The target is a protein from Clostridium estertheticum annotated as phosphoribosylglycinamide formyltransferase, and the sequence used here may be just one domain of it. The site is a surface of helices and adjoining loops, approached by an antibody Fv with a heavy and a light chain.

Target sequence: MPIKEAVKIVMFKCDVSLTQLVHLLNEKYDCQDTIQNLEKKINKGTLKYREAEEIAEVLGYEIQWVKNRRLMC

Starting antibody: VH: EVQLVESGGGLVQPGGSLRLSCAASGFTDDRGLTHWVRQAPGKGLEWVASIKPSRGTTSYADSVKGRFTISADTSKNTAYLQMNSLRAEDTAVYYCARDAGRGGGGRGYLFSMPYWGQGTLVTVSS VL: DIQMTQSPSSLSASVGDRVTITCRASQSISFHLAWYQQKPGKAPKLLIYSATSLLSGVPSRFSGSRSGTDFTLTISSLQPEDFATYYCQQNFLSPYTFGQGTKVEIK

Structure prediction before any mutation:
Amino acid sequence: MPIKEAVKIVMFKCDVSLTQLVHLLNEKYDCQDTIQNLEKKINKGTLKYREAEEIAEVLGYEIQWVKNRRLMC
Amino acid sequence: EVQLVESGGGLVQPGGSLRLSCAASGFTDDRGLTHWVRQAPGKGLEWVASIKPSRGTTSYADSVKGRFTISADTSKNTAYLQMNSLRAEDTAVYYCARDAGRGGGGRGYLFSMPYWGQGTLVTVSS
Amino acid sequence: DIQMTQSPSSLSASVGDRVTITCRASQSISFHLAWYQQKPGKAPKLLIYSATSLLSGVPSRFSGSRSGTDFTLTISSLQPEDFATYYCQQNFLSPYTFGQGTKVEIK
């Protein structure tokens, strides 16, 4: 699932607006985003991994790497 | 061991000033939010102010805006509350409280306050 | 600002009773709610974070639940050490407001 769709689904389930998400992230983590800048990063898929982890955590989720047993790493 | 120790409380006249200190020890991360929470005698808890030391970002309750200033010196693991233009209604026990980082994020227990000092009493009286 | 309305303001109960305390937020705060216990002359103690998560070392008789903007702290079988004042706090957005508190007294 693309990060754009994952973030939108989770925000909807948690009843958290983009404005609220920006305020949460800026108050709680070492970031200082505008609403427009965060939206752009989500839509273009240019979030850093740390940024995606922080978004997931503040919304009550975690990002997991699940082994693909068919491909054998 | 994690410890928070408040100091600087005392008796002061209306219009006076005090500076409270919150010395932190045993934390592995200085990026968590530090809060001041007060409790007037016989009353409930009132959040006063917070600071995120890594960014210097501050927030205040309306009841203290323009009169109180929260600050931090990360080299000393100490937060301060400068209280000016004190009023009788500022009389309270002042606690410092802190979230705990999760080993590099500067956050813990999703921004709840697991760590509290024992409080310092501020009395504003003629 | 987000107001937290806590009820009841006080209650009397006996050891072994099931006790329920509620807290209502004036707007959505998602799961960003904590419950604290405070005994006279002591600093508050965190019991529950993120509405439902029990802090390590807190007895399992304490539980939290959420339905929309309504939050509940339950003590399934009240013990002598549980007579205290309980506060909810939203930690969603500043100002990080507390409820007014609920004093649980021995009957």
């Amino acid at each position: 699932m693309p990060i754009k769709e994952a973030v939108k689904i989770v925000m909807f389930k948690c009843d958290v607006s983009l404005t609220q998400l920006v305020h949460l992230l800026n108050e709680k983590y070492d970031c200082q985003d505008t609403i427009q800048n965060l939206e752009k990063k989500i839509n273009k898929g240019t979030l850093k991994y740390r940024e995606a982890e922080e978004i997931a955590e503040v919304l009550g989720y975690e990002i997991q790497w699940v082994k693909n047993r068919r491909l054998m790493c | 061991e994690v410890q928070l120790v408040e100091s600087g409380g005392g008796l002061v006249q209306p219009g006076g000033s005090l500076r409270l200190s919150c010395a932190a020890s045993g934390f592995t991360d200085d990026r968590g939010l530090t809060h001041w929470v007060r409790q007037a005698p016989g009353k409930g808890l009132e959040w006063v102010a917070s600071i995120k030391p890594s960014r210097g970002t501050t927030s205040y309750a309306d009841s203290v805006k323009g009169r109180f200033t929260i600050s931090a010196d990360t080299s000393k693991n100490t937060a301060y509350l400068q209280m000016n233009s004190l009023r009788a209604e500022d009389t309270a026990v002042y606690y410092c409280a802190r979230d705990a980082g999760r080993g590099g994020g500067g956050r813990g227990y999703l921004f709840s306050m697991p760590y509290w000092g024992q409080g310092t009493l501020v009395t504003v009286s003629s | 600002d987000i107001q937290m309305t806590q009820s009841p303001s006080s209650l009397s109960a006996s050891v072994g009773d099931r006790v329920t305390i509620t807290c209502r937020a004036s707007q959505s705060i998602s799961f960003h709610l904590a419950w604290y216990q405070q005994k006279p002359g002591k600093a508050p103690k965190l019991l529950i974070y993120s509405a439902t998560s029990l802090l390590s070392g807190v007895p399992s008789r304490f539980s939290g639940s959420r339905s929309g903007t309504d939050f509940t702290l339950t003590i399934s079988s009240l013990q002598p050490e549980d007579f205290a004042t309980y506060y909810c706090q939203q930690n969603f957005l500043s100002p990080y407001t507390f409820g007014q508190g609920t004093k649980v007294e021995i009957k």

All structures and outcomes here are computed, and none is measured. Residues are numbered sequentially along each chain, not by an antibody numbering scheme.

In the starting model, heavy CDR-H2 lies along target N26 to C31, while CDR-H3 meets target K28, Y29 and E57. Light CDR-L1 covers target V58 to G60, and CDR-L3 rests on the target helix carrying H23, L24 and E27.

## Trial 1: Heavy position 111

What does heavy F111W, a larger aromatic in CDR-H3, do?

Prediction: It is predicted to stabilize the complex and is kept. Phenylalanine rests against target K28 and Y29. Tryptophan holds those contacts and also reaches target E57 and V58. Its broader ring system probably helps by bridging these two stretches of the target and burying more surface.

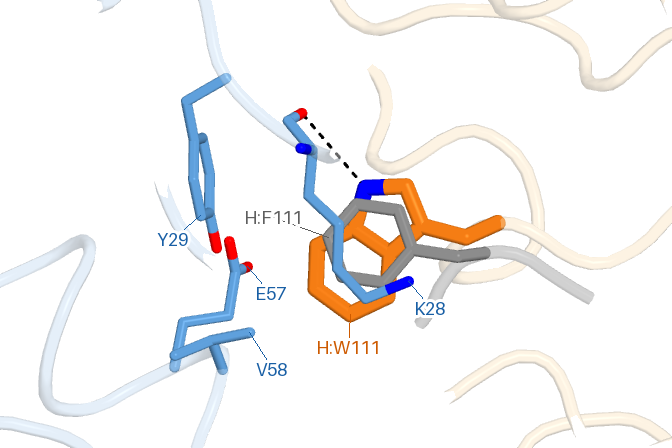
Heavy F111W beside target K28, Y29, E57 and V58, with the old side chain gray, the new one orange and target residues blue. Each close-up shows one of several predicted models, with close polar atoms joined by dashes; the text follows the consensus of the predictions, so the two can differ.

## Trial 2: Heavy position 55

How does heavy R55L, which removes a charge from CDR-H2, fare?

Prediction: It comes out ahead and is carried forward. Arginine lies against target D30 and C31 without forming a salt bridge, whereas leucine lies against D30 and Q32. A compact nonpolar side chain may cover this loop at less cost than a long, flexible one with an unpaired charge.

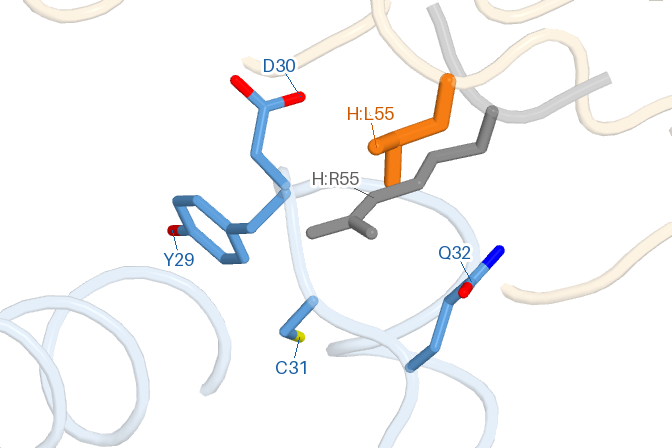
Heavy R55L with target Y29, D30, C31 and Q32.

## Trial 3: Heavy position 102

What follows from heavy R102P in CDR-H3?

Prediction: The calculation disfavors it, so arginine stays. Heavy R102 forms a salt bridge with target E57, and proline makes no lasting contact. Losing the charge pair is the likely cause, although proline may also constrain the loop unhelpfully.

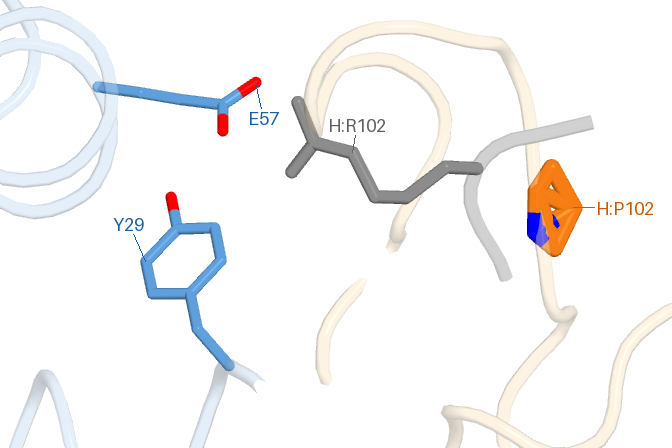
Heavy R102P with target Y29 and E57.

## Trial 4: Light position 52

Does light T52S in CDR-L2 make a difference?

Prediction: The result is about level with the best design so far, which stands. Neither threonine nor serine steadily touches the target, so the missing methyl group appears to matter little.

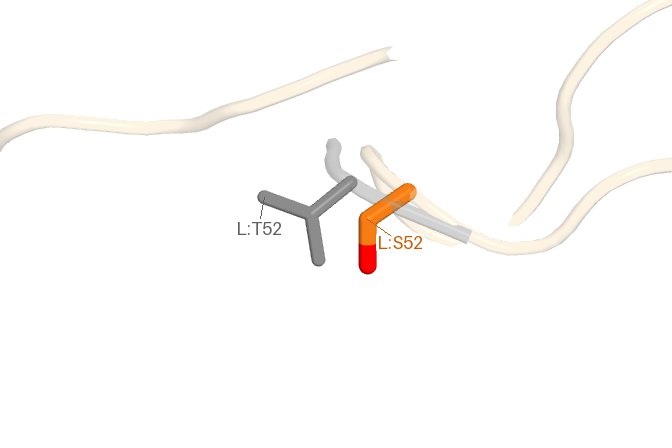
Light T52S, with no target residue near enough to show.

## Trial 5: CDR-H3 and CDR-L1

What happens with heavy G103D + light S30L?

Prediction: The pair brings a predicted gain, and both replacements are kept. Light S30 has no steady contact, but leucine settles against target C14, V16 and L59, while light F92 gives up its contact with V16. Heavy position 103 stays off the target as either glycine or aspartate. Covering the hydrophobic patch is a plausible explanation, though neither replacement is tested alone.

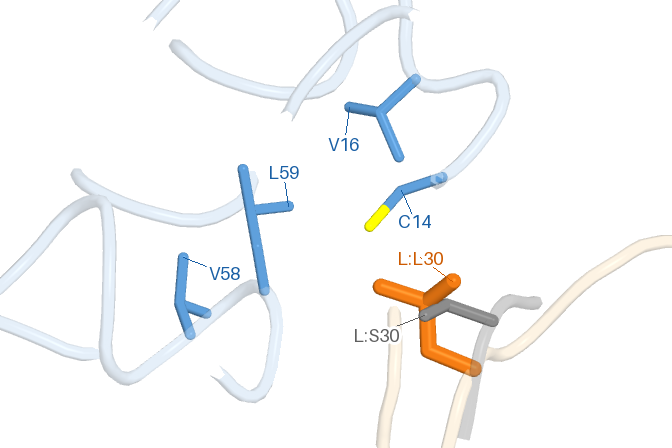
Light S30L with target C14, V16, V58 and L59.

## Trial 6: Two shorter side chains

What is the effect of heavy A100G + light I29V?

Prediction: There is essentially no change, and the pair is set aside. Each replacement trims a carbon, one in CDR-H3 and the other in CDR-L1, and neither position engages the target before or after.

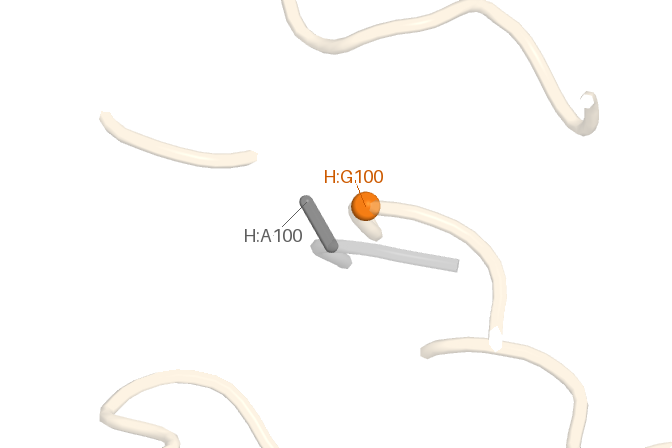
Heavy A100G, with no target residue close enough to draw.

## Trial 7: CDR-H2 and CDR-L3

How does heavy S54R + heavy L55I + light L93I + light Y96F compare?

Prediction: It comes out behind the best design so far and is dropped. Heavy R54 trades serine's hydrogen bond to target D30 for packing and a salt bridge. Heavy I55 touches only D30, where leucine in the current model covers target D30, C31 and Q32.

Light I93 merely grazes target H23 and E27, whereas leucine sits against H23 and L24. Light F96 lacks the hydroxyl that bonds to target E27. Elsewhere, light F92 loses its backbone hydrogen bond to target K28, while heavy K52 gains packing on target E27 and heavy T57 a hydrogen bond to target Q32. The losses seem to outweigh the gains, but no single replacement can be blamed.

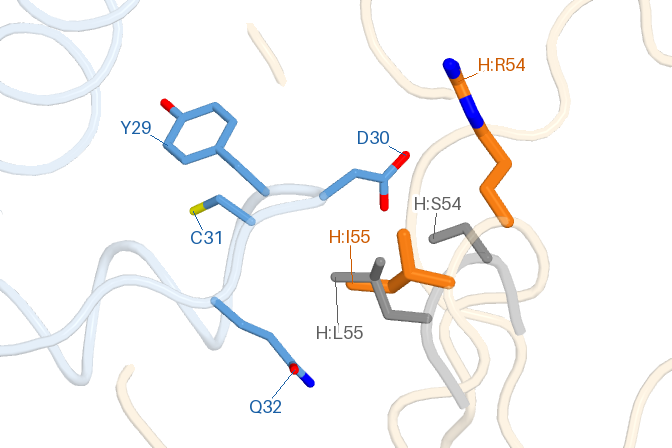
Heavy S54R + L55I with target Y29, D30, C31 and Q32.

## Trial 8: CDR-H1 and CDR-L2

What comes of heavy T34V + light A51S?

Prediction: The calculation shows no clear preference, and neither is adopted. Both positions remain without steady target contact. Heavy T57 picks up packing against target Q32, while heavy R31 comes near the like-charged target R50. These shifts may offset each other or simply be minor.

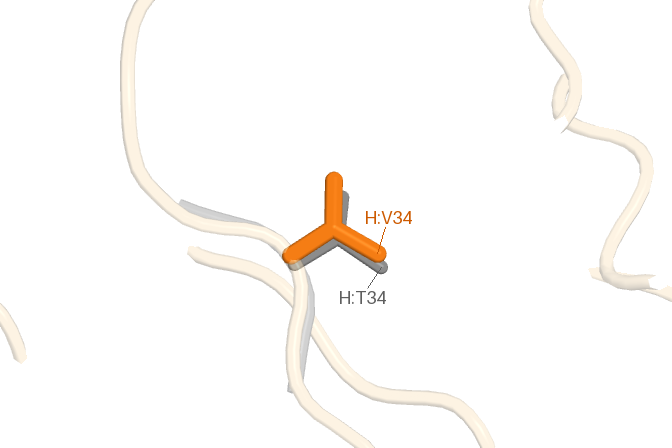
Heavy T34V, with no target residue within drawing range.

## Trial 9: Heavy position 34

What about heavy T34V alone?

Prediction: It is again about even, so threonine remains. Exchanging a hydroxyl for a methyl at this CDR-H1 position neither makes nor breaks a target contact.

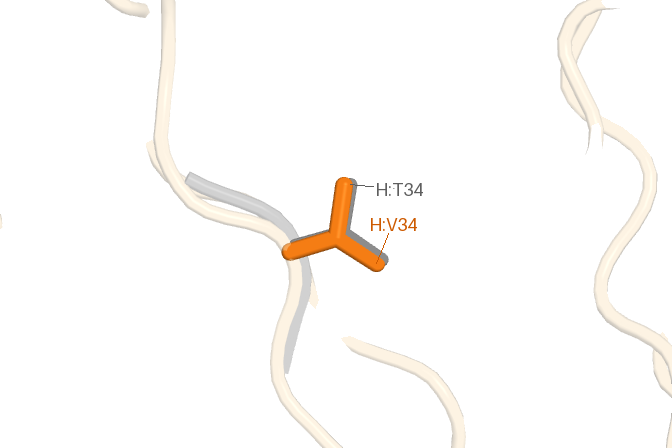
Heavy T34V, with no target residue nearby to show.

## Trial 10: Two asparagines

Where does heavy L110N + light Y96N leave the design?

Prediction: It gives a predicted loss and is discarded. In CDR-H3, heavy L110 only brushes target E57, and asparagine has no steady contact. In CDR-L3, light N96 scarcely reaches target E27, to which tyrosine hydrogen-bonds. Light F92 also loses its backbone bond to target K28, and light L93 its packing on target L24. Together with trial 7, this suggests that tyrosine's reach and hydroxyl help seat CDR-L3, though both trials include other changes.

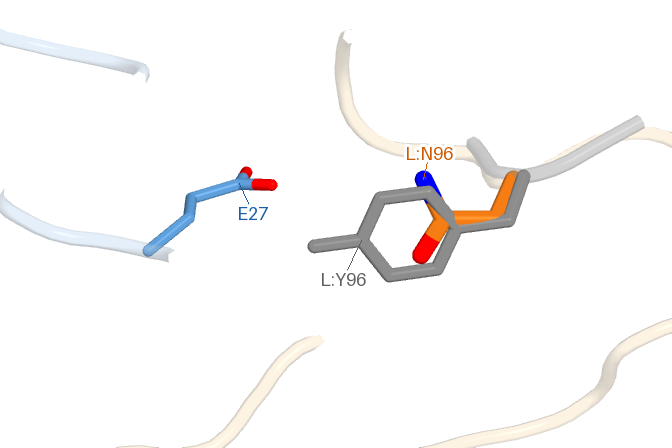
Light Y96N with target E27.

## Trial 11: CDR-H3, CDR-L1 and CDR-L2

What does heavy A100G + heavy G101Y + light I29V + light A51S do?

Prediction: The calculation favors it, and all four replacements are carried forward. None of these positions steadily contacts the target before or after. Heavy T57 gains packing on target Q32, but that also occurs in trial 8 without benefit, so the contacts do not explain the result. Heavy G101Y is the only replacement not already seen in a neutral trial. It might steady CDR-H3, but it may depend on its companions.

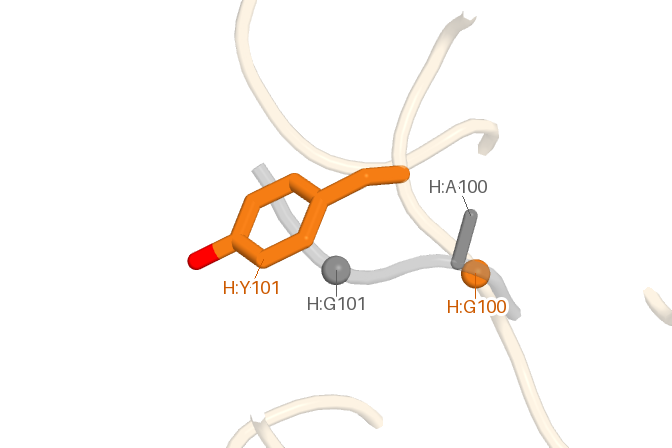
Heavy A100G + G101Y, with no target residue close enough to appear.

## Trial 12: CDR1 and CDR3 of both chains

How does heavy R31N + heavy W111Q + light F31L + light N91Y fare?

Prediction: It falls far behind and is rejected. The variant cannot be placed reliably on the target, so its contacts are unknown. Beforehand, heavy W111 spans target K28, Y29, E57 and V58, and light F31 covers target V58 to G60. Light N91 makes a backbone hydrogen bond to target K28, and heavy R31 skims target D30. Removing two interface aromatics while adding bulk at light position 91 could well disrupt the fit.

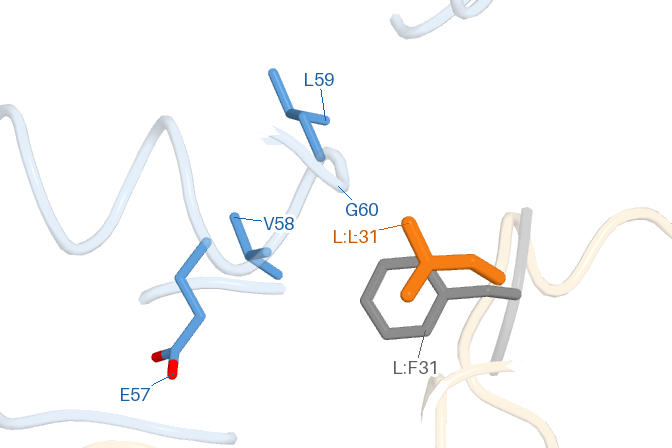
Light F31L with target E57, V58, L59 and G60.

## Trial 13: Light positions 32 and 92

What results from light H32F + light F92W?

Prediction: The pair is predicted to destabilize the complex greatly and is not kept. In CDR-L1, phenylalanine retains histidine's packing on target K28 and V58 but cannot make its hydrogen bond to the V58 backbone. In CDR-L3, tryptophan preserves the contacts with target L24 and K28 and adds Q20, while light L93 gains target E27.

Across the interface, heavy L55, T57 and W111 lose their packing on target C31, Q32 and Y29, respectively. The lost hydrogen bond, the added bulk or both may shift the target against the heavy chain.

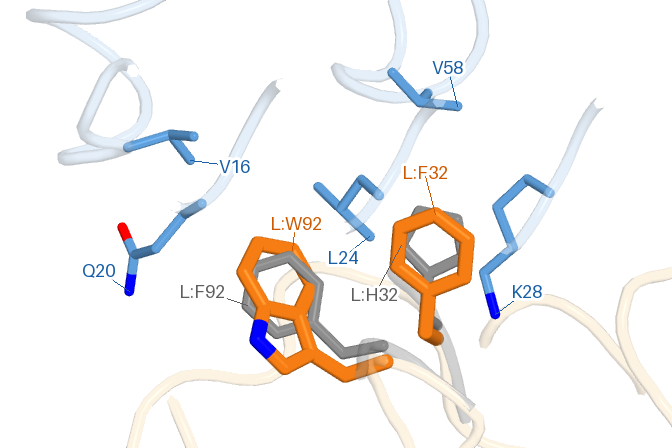
Light H32F + F92W with target V16, Q20, L24, K28 and V58.

## Trial 14: Both CDR3 loops

What happens with heavy W111Y + light L93F?

Prediction: The predicted loss is large, and the best design so far stands. Heavy Y111 holds none of tryptophan's contacts with target K28, Y29, E57 and V58. Light F93 lies on target Q20 and H23 instead of H23 and L24.

Heavy S54 loses its hydrogen bond to target D30, and heavy L55 its packing on D30 and C31. New contacts join heavy K52 to target E27, heavy L110 to target E57, and the backbones of heavy Y109 and target K28. This looks like a rearranged interface, which either replacement could cause.

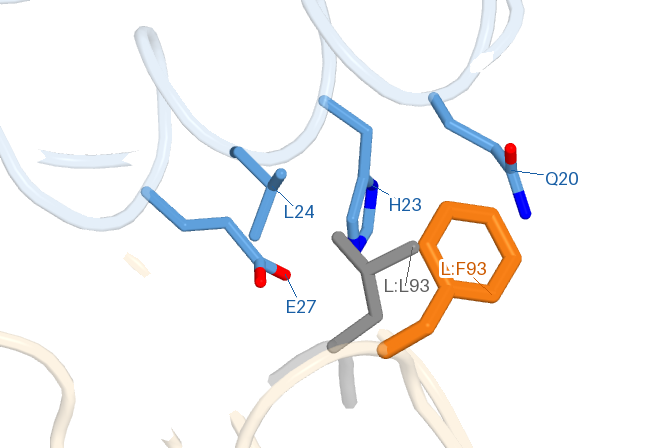
Light L93F with target Q20, H23, L24 and E27.

## Trial 15: CDR-H1, CDR-H2 and CDR-L1

How does heavy L33W + heavy T57S + light L30F + light F31W compare?

Prediction: It is strongly disfavored by the calculation and is dropped. No dependable arrangement of the complex emerges, so only the old contacts are known. Heavy L33 grazes target E27, heavy T57 meets target Q32, and light L30 and F31 together cover target C14, V16 and V58 to G60. Enlarging three side chains at once may overcrowd the interface.

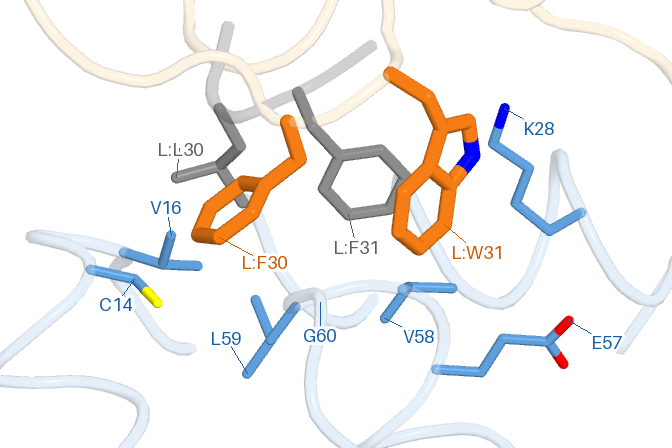
Light L30F + F31W with target C14, V16, K28 and E57 to G60.

## Trial 16: Light position 28

What is the effect of light S28F in CDR-L1?

Prediction: It comes out behind, and serine stays. Serine has no steady contact, and phenylalanine only brushes target D15. Light H32 loses its packing on target K28, while heavy K52 gains some on target E27. The ring probably buries too little surface to make up for disturbing its loop.

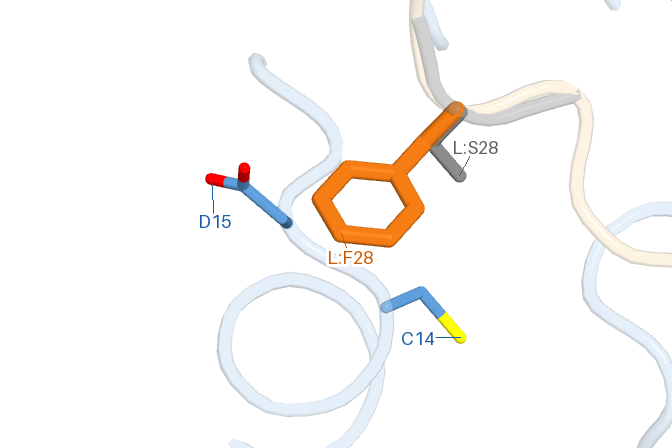
Light S28F with target C14 and D15.

## Trial 17: Heavy position 107

What does heavy R107K in CDR-H3 do?

Prediction: It leaves the design about where it was and is not adopted. Both side chains are positive and make only glancing contact with target E57, which may be why they seem interchangeable. Heavy R31 gains packing on target D30 without evident benefit.

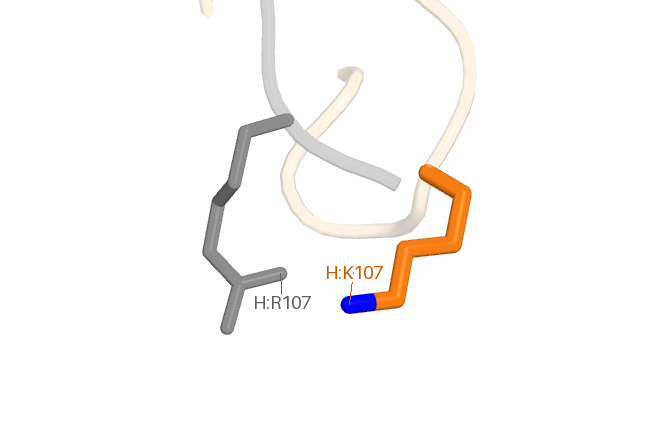
Heavy R107K, with the old binder laid onto the new pose and no target residue close enough to draw.

## The resulting design

The overall best is the design from trial 11, which comes out far ahead of the start in the prediction and has a confidently modelled interface. It carries heavy R55L + A100G + G101Y + G103D + F111W and light I29V + S30L + A51S.

Final antibody: VH: EVQLVESGGGLVQPGGSLRLSCAASGFTDDRGLTHWVRQAPGKGLEWVASIKPSLGTTSYADSVKGRFTISADTSKNTAYLQMNSLRAEDTAVYYCARDGYRDGGGRGYLWSMPYWGQGTLVTVSS VL: DIQMTQSPSSLSASVGDRVTITCRASQSVLFHLAWYQQKPGKAPKLLIYSSTSLLSGVPSRFSGSRSGTDFTLTISSLQPEDFATYYCQQNFLSPYTFGQGTKVEIK

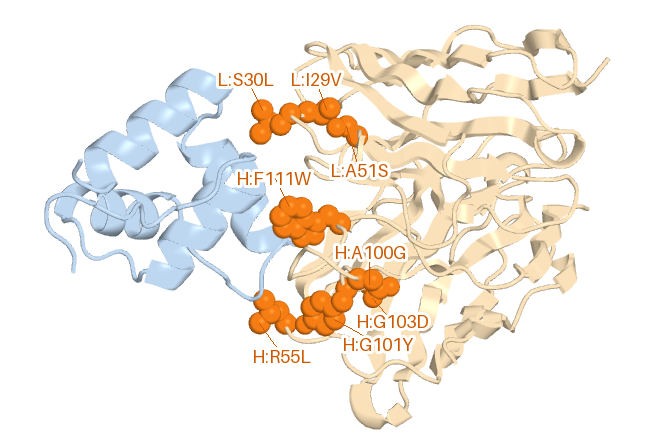
The whole final complex, with the target pale blue, the binder pale orange and side chains that differ from the start as orange spheres.

## What does this target want from a binder?

The clearest predicted preferences come from single replacements in the heavy chain. They favor tryptophan at 111 across target K28, Y29, E57 and V58, leucine at 55 on the target's D30 to Q32 loop, and arginine at 102 paired with target E57.

With less certainty, the predictions favor nonpolar side chains of fitting size on the light chain: L30 on target C14, V16 and L59, F31 on target V58 to G60, and F92 and L93 around target H23 and L24. The favored design also keeps its hydrogen bonds. Light S94 and Y96 bond to target E27, light H32 to the target V58 backbone, and the backbones of light N91 and F92 to target K28. Heavy S54 bonds to target D30, and heavy K52 to the target backbone at N26, E27 and Y29.

The predictions disfavor proline at heavy 102, phenylalanine at light 28, and combinations that remove the hydrogen bonds of light H32 or Y96 or enlarge light-chain residues already seated on the target. Conservative replacements away from the interface are predicted to change little by themselves.